# A minibinder against a bacterial DUF2493 domain-containing protein

Target sequence: MNIAIVGGRDFNDYDKLEEVLFSSVAPEGDCIISGGAKGADSLAKQFANENFISFKEYPADWKNLGKSAGRIRNAEIIAQADYLIAFWDGVSKGTKHTIDLAKEKGIMSLVISY

Starting binder sequence: NILKSEEFKKLVKYIWERLSDEDAKYAIMFVKWNAKYHKYKKDPGIDFEKFEKKFEEFYKSAYEKMVEKIGEELVEEILKMAKEIVENN

The predicted pose of the binder on its target:
């Protein structure tokens, strides 16, 4: 399954992310997908690297898409996702948008507040 | 965090010393999840029935692959070491 990891660029609690992902991601058969941003995305990449889990990054195309790049990248991630894990501070609009896209697609979501 | 303990680091080193890089990586991944299995089994804050149902096929498949790669005797040895590390912490 493709497990999307998203969250705030200020999320820096690796121990919390590790706890969630160990109980949520099968290290073989699942693939972690993420946006390549700072914070939750970078920590998910670290987790995948340390545990030898398949990982795919969807960076935003700032050069060609400008301010819309983040939203378009998040839509691409959700289009590929079977499950969403979001680390959300309750206020980030980008993370909220991604959570809303997952609901519209009808995929299961786990939202971790911080 | 049990995975950061000195005992677990020694288990990881034991594996690296005895296996090819590819087999060692797979074994290290498997013992990490095996340690978590034993920790979650005794953790009252974890819905272990839900966890076990979700990961059942992974653990079965991983055990069979490990036996094929390195033989049952070594698999049982490293899994026993991982379990004991969890139980002693």
């Amino acid at each position: 399954m493709n497990i999307a990891i998203v969250g705030g660029r200020d999320f820096n609690d690796y121990d919390k992310l590790e706890e969630v992902l160990f109980s949520s991601v099968a290290p073989e058969g699942d693939c972690i997908i993420s946006g390549g941003a700072k914070g939750a995305d970078s920590l998910a990449k670290q987790f995948a690297n340390e545990n030898f889990i398949s990982f795919k990054e969807y960076p935003a195309d700032w050069k060609n898409l400008g301010k819309s790049a983040g939203r378009i990248r998040n839509a691409e991630i959700i289009a590929q996702a079977d499950y969403l894990i979001a680390f959300w501070d309750g206020v980030s609009k980008g993370t909220k948008h991604t959570i809303d896209l997952a609901k519209e697609k009808g995929i299961m979501s786990l939202v971790i507040s911080y | 965090n049990i995975l950061k303990s000195e005992e677990f680091k020694k288990l990881v080193k034991y594996i690296w010393e005895r296996l090819s890089d590819e087999d060692a990586k797979y074994a290290i991944m498997f013992v990490k999840w095996n340690a978590k299995y034993h920790k979650y089994k005794k953790d009252p804050g974890i819905d272990f029935e839900k966890f076990e149902k979700k990961f059942e096929e992974f653990y079965k498949s991983a055990y069979e692959k490990m036996v094929e790669k390195i033989g049952e005797e070594l698999v049982e040895e490293i899994l026993k070491m991982a379990k004991e590390i969890v139980e002693n912490n």

Nothing here was measured experimentally: both the structures and the effects on binding are computational predictions.

## Helices 2 and 3 against the target's P27 loop

After K25S+M29A+F55L, the binder is predicted to hold the target far more loosely than the reference, which for now is the starting design. In that reference, K25 lies against target F52, M29 touches target P27, and F55 covers target S23 through A26. All three replacements are smaller, so lost packing is a plausible cause, but the complex cannot be modelled reliably and the edits cannot be separated.

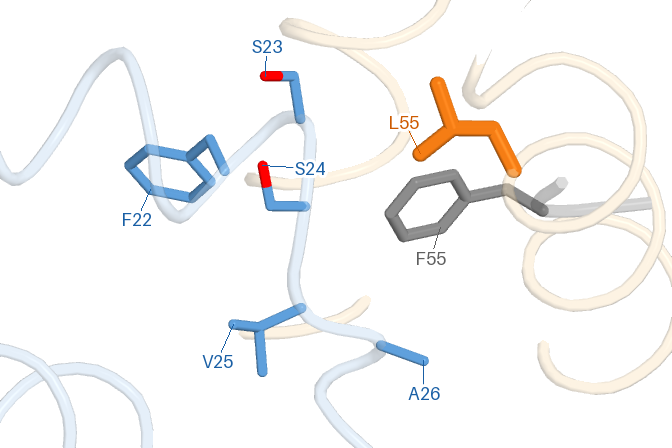
F55L laid onto the reference pose near target F22 through A26, with the old side chain gray, the new one orange and target residues blue. These views use one predicted model apiece and draw its polar contacts as dashes; the text goes by what most predictions agree on, which may be fewer bonds.

M29F+F58L brings a steep decline in predicted affinity. Where M29 touched only target P27, the phenylalanine reaches into a largely hydrophobic patch that includes target F22, F47 and I53. The pose shifts, however: binder W33 loses target F47 and N51, and binder Y26 loses its hydrogen bond to target E28. On helix 3, L58 meets target A26 instead of P27 and E28. The new ring may be competing with W33 for room.

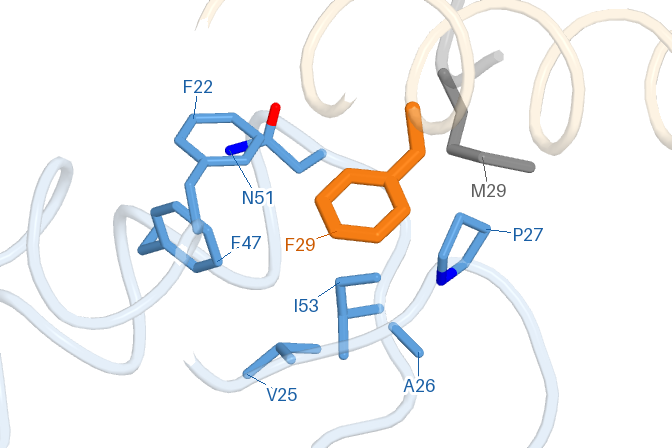
M29F with target F22, P27, F47, N51 and I53.

The computed verdict on L3I+M29Y+K65W is greatly reduced binding. The design yields no trustworthy pose, so we can only reason from the old contacts. Binder L3 touched target F22, and K65 formed a salt bridge with target E28 that tryptophan cannot make. Tyrosine at 29 may also crowd W33.

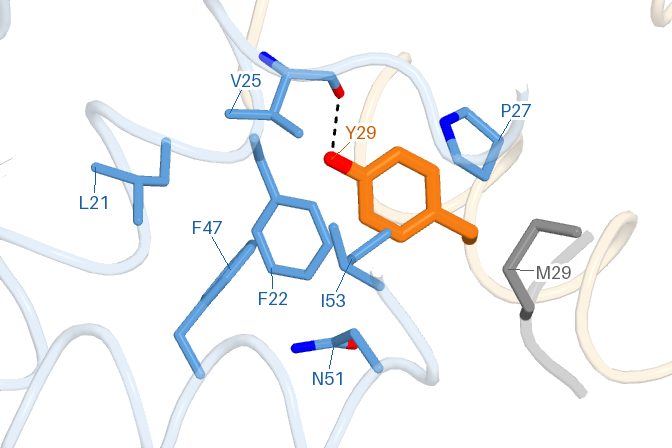
M29Y among target F22, P27, F47, N51 and I53.

In this binder, M29Q+K65P sharply reduces predicted binding. The placement on the target is again uncertain. Glutamine puts a polar amide where methionine met target P27, while proline removes the K65 salt bridge to target E28 and probably distorts helix 3. Either could account for the loss.

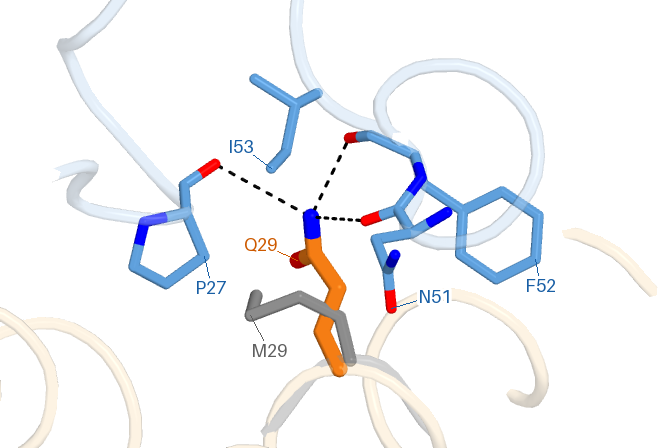
M29Q beside target P27, N51, F52 and I53.

With M29R+W33F+F58Y, predicted binding improves, and this design becomes the reference. R29 keeps the contact with target P27 and adds a contact with N51, a salt bridge to E28 and a hydrogen bond to the backbone of F52. Arginine suits such a spot, with a long stem for packing and a charged tip for polar partners.

Binder F33 retains target F22, P27 and I53, giving up tryptophan's contacts with F47 and N51 and its hydrogen bond to the F22 backbone. Binder Y58 covers target P27 and E28 just as phenylalanine did. The smaller ring at 33 may make room for the arginine, but the gain belongs to the three edits together.

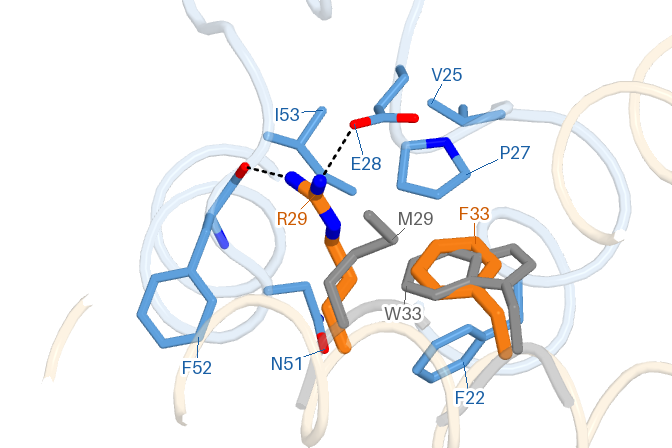
W33F and M29R with target F22, P27, E28, N51, F52 and I53.

After K25E+R29V, the modelled hold on the target is much looser than the reference's. No dependable pose emerges. Valine can make neither R29's salt bridge nor its side-chain hydrogen bond. Glutamate at 25 replaces the lysine lying against target F52 and brings negative charge toward an already acidic surface.

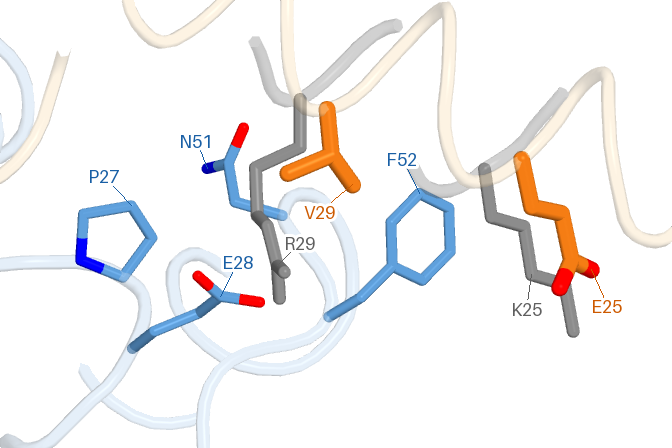
R29V and K25E laid onto the reference pose near target P27, E28, N51 and F52.

## The aromatic contacts

For F51A+Y58V, predicted affinity declines from the reference. Binder F51 rested against target S24 and Y83, whereas alanine makes no lasting contact. V58 still touches target P27 but no longer E28, and binder R29 loses both its P27 contact and its E28 salt bridge. Binder W16 and F33 pick up contacts, evidently too little to compensate. The helix 3 rings may help position R29 as well as supplying surface of their own.

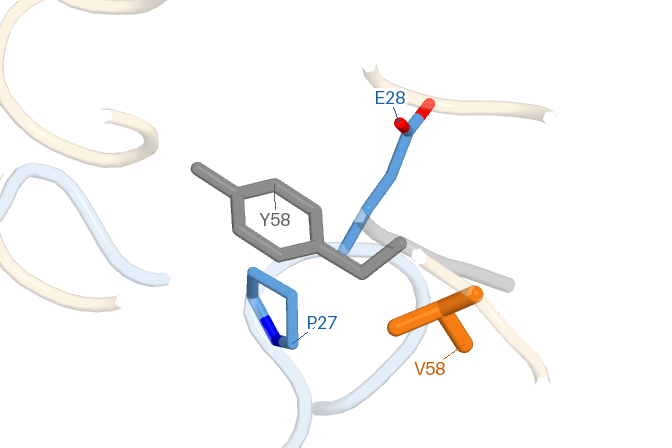
Y58V beside target P27 and E28.

The verdict on K25M+F33L is a large predicted loss of binding. Both edits look mild: methionine resembles the lysine stem that touched target F52, and leucine keeps position 33 hydrophobic opposite target F22, P27 and I53. Yet the binder can no longer be placed with confidence. The charge at 25, the flat ring at 33, or both may matter.

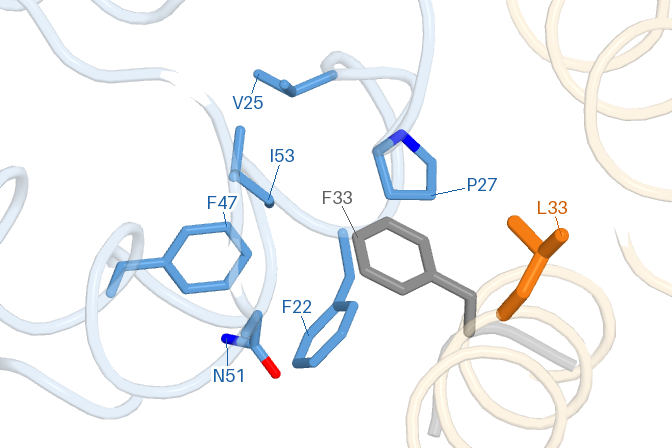
F33L laid onto the reference pose near target F22, P27 and I53.

In this binder, K50G+Y58R is expected to reduce binding greatly. Glycine only grazes target M108, which K50 lay against, and may loosen helix 3. R58 leaves target P27 and E28 for M1 and A26 and forms a salt bridge with D30. Meanwhile binder K54 loses its own bridge to target D30, along with its hydrogen bond to the S24 backbone. The arginine thus seems to take over an existing charge pair while abandoning the proline.

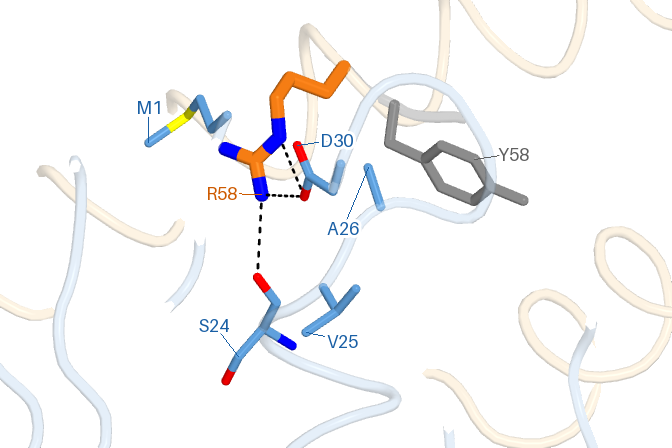
Y58R with target M1, A26 and D30, the old binder laid onto the new pose.

With N1D+R29Y, predicted binding weakens drastically. The model settles on no reliable arrangement. Binder N1 hydrogen-bonded to target E18, which aspartate would tend to repel. Tyrosine at 29 cannot form the salt bridge to target E28, and its rigid ring may fit poorly beside binder F33.

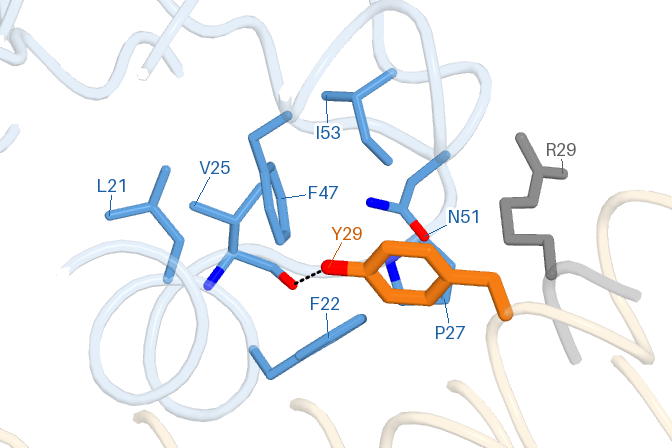
R29Y among target F22, P27, F47, N51 and I53.

After K25R+F33W+Y58F, the binder is computed to grip far more loosely than the reference. The contacts do little to explain so large a drop. R25 still touches target F52, F58 still covers target P27 and E28, and W33 recovers its original contacts, hydrogen bond included. Binder F51 trades target S24 and Y83 for S23. Since this design keeps R29 while restoring the starting residues at 33 and 58, the arginine may depend on its neighbours, though K25R clouds that reading.

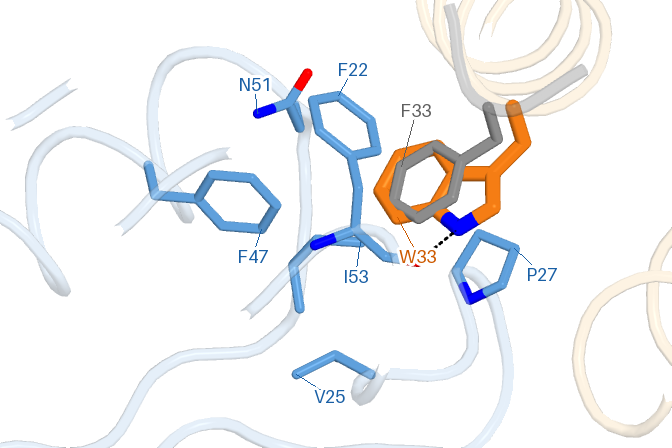
F33W with target F22, P27, F47, N51 and I53.

## The target's helices and the edges of the loop

L3F+K32R raises predicted affinity, and both edits pass into the reference. Near the binder's N-terminus, F3 keeps leucine's contact with target F22 and extends to E18. On helix 2, R32 gives up target F22 and a hydrogen bond to the E50 backbone, but forms a salt bridge with E50 and keeps the hydrogen bond to N51.

The pose shifts too. Binder F51 moves to target F22 and S23, I46 reaches target E19, and K4 loses its salt bridge to target D15. A plausible reading is that rings now gather on target F22 while the arginine serves the polar rim.

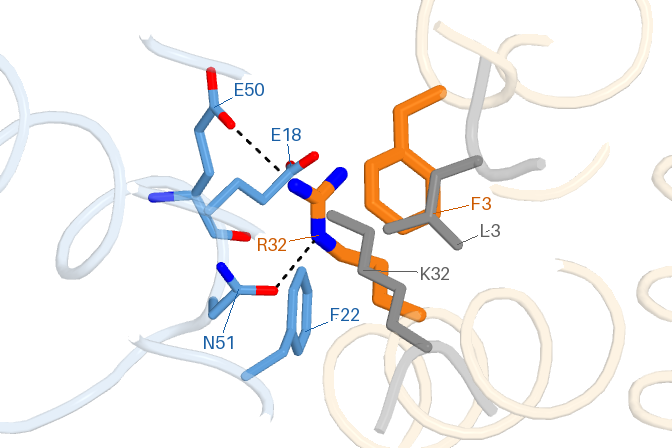
K32R and L3F with target E18, F22, E50 and N51.

The computed verdict on Y26L+K54I is improved binding, making this the new reference. Binder Y26 touched and hydrogen-bonded to target E28, while leucine makes no persistent target contact, so that bond appears dispensable here. I54 covers the same stretch as the lysine did, target S23 through A26. A compact hydrophobic side chain may suit these small, uncharged residues better than a flexible charged one, although the contacts alone do not reveal the source of the gain.

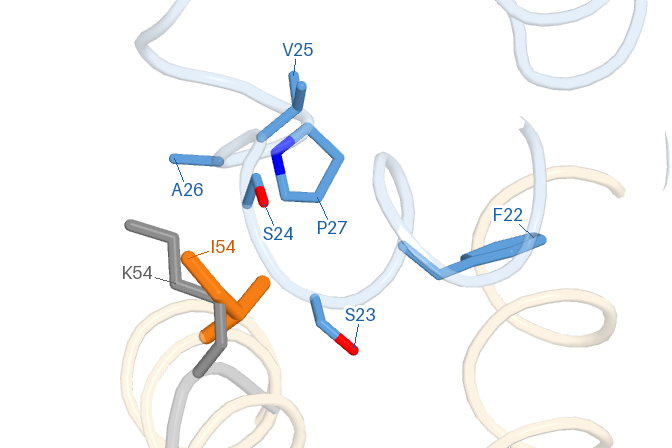
K54I against target S23, S24, V25 and A26.

In this binder, K25A+K36Q+K50R severely reduces predicted binding. No credible pose remains to inspect. Alanine removes most of the side chain that met target F52. Binder K36 lay against target F22 and formed a salt bridge with E18, which neutral glutamine cannot reproduce. Arginine keeps the charge at 50 but adds bulk beside target S23.

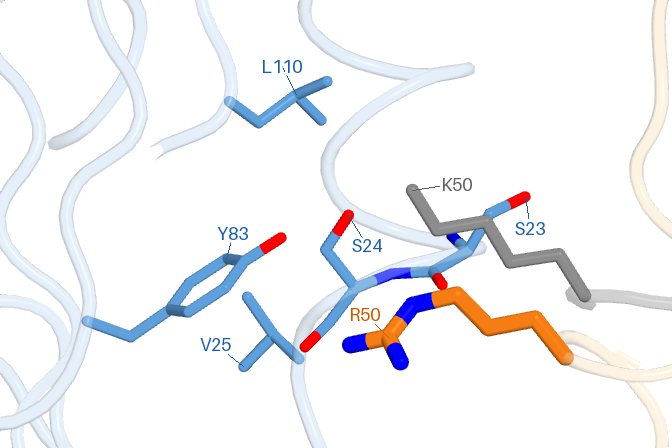
K50R laid onto the reference pose near target S23, S24, Y83 and L110.

## The rings and arginine around target P27

With F33I+Y58D, predicted binding falls far below the reference. The binder's position becomes uncertain, but the old contacts suggest why. Both rings touched target P27, with F33 also meeting F22 and Y58 meeting E28. Proline stacks well against aromatic faces, and this design removes both, while placing a negative charge next to target E28.

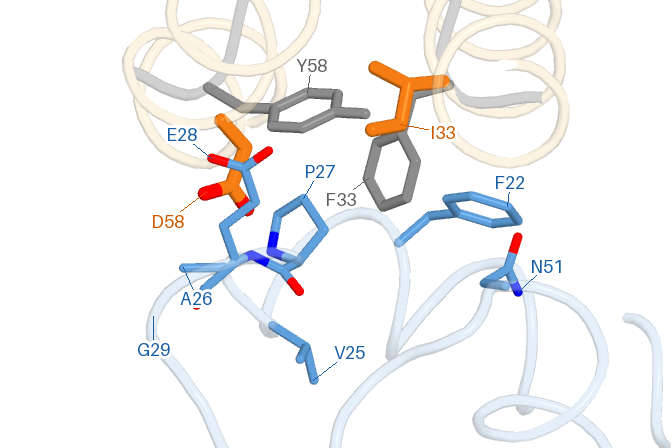
F33I and Y58D laid onto the reference pose near target F22, P27 and E28.

After K4E+R29M, the predicted hold is much looser than the reference's. Methionine still touches target P27 and N51, but loses the E28 salt bridge and the hydrogen bonds to the P27 and F52 backbones. Packing alone seems insufficient here. Position 4 has no stable target contact before or after, yet binder N1 loses its hydrogen bonds to target D15 and E18, and F3 loses E18. The new glutamate may push the N-terminus away from these acids, so R29M cannot take all the blame.

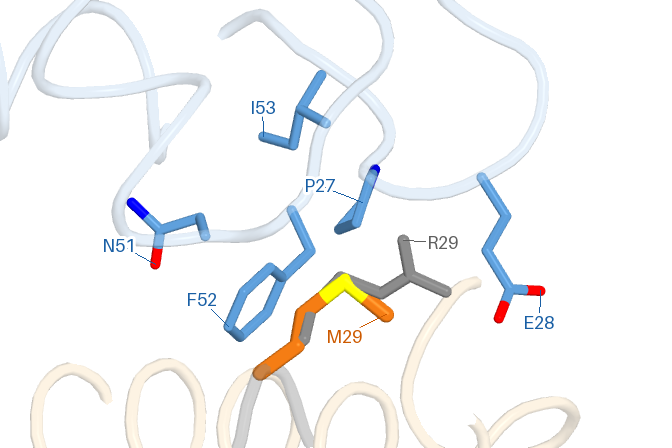
R29M beside target P27, E28, N51 and F52.

## What the target wants from a binder

The best design carries L3F+Y26L+M29R+K32R+W33F+K54I+F58Y. It is predicted to bind far better than the starting design, and its interface is modelled with confidence.

Final binder sequence: NIFKSEEFKKLVKYIWERLSDEDAKLAIRFVRFNAKYHKYKKDPGIDFEKFEKIFEEYYKSAYEKMVEKIGEELVEEILKMAKEIVENN

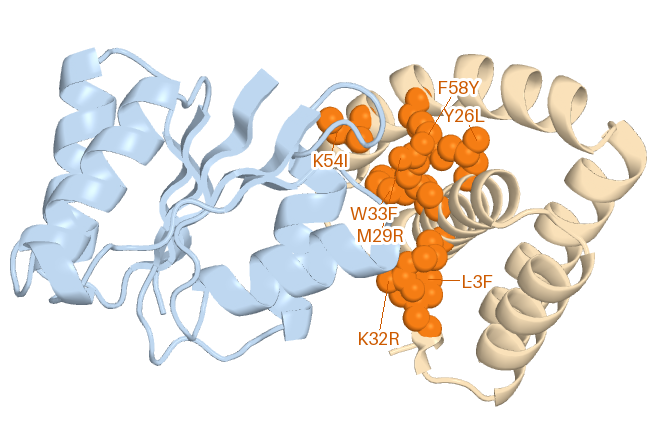
The whole final complex, with the target pale blue, the binder pale orange and the side chains that differ from the start as orange spheres.

The predictions favor an aromatic centre over target F22 and P27. Binder F3 and F51 meet F22, Y58 meets P27, and F33 spans the two. Beside them, binder position 54 does well as a hydrophobic isoleucine over target S23 through A26.

Around that centre, they favor long, positively charged side chains facing the target's acids. Binder R29 pairs with target E28 and bonds to the nearby backbone, R32 pairs with target E18 and E50, K36 with E18, and K65 with E28. Binder N1 adds hydrogen bonds to target D15 and E18. Lysine is worth keeping at binder position 25, where it joins W16 and I28 against target F52, since every design replacing it fares far worse in the predictions.

They disfavor acidic residues at binder positions 1, 4, 25 and 58, non-aromatic residues at 33 and 58, trimming F51 to alanine, and exchanging R29 for an uncharged side chain. Every design combines edits, so these preferences are inferred from patterns and none is established for a single residue.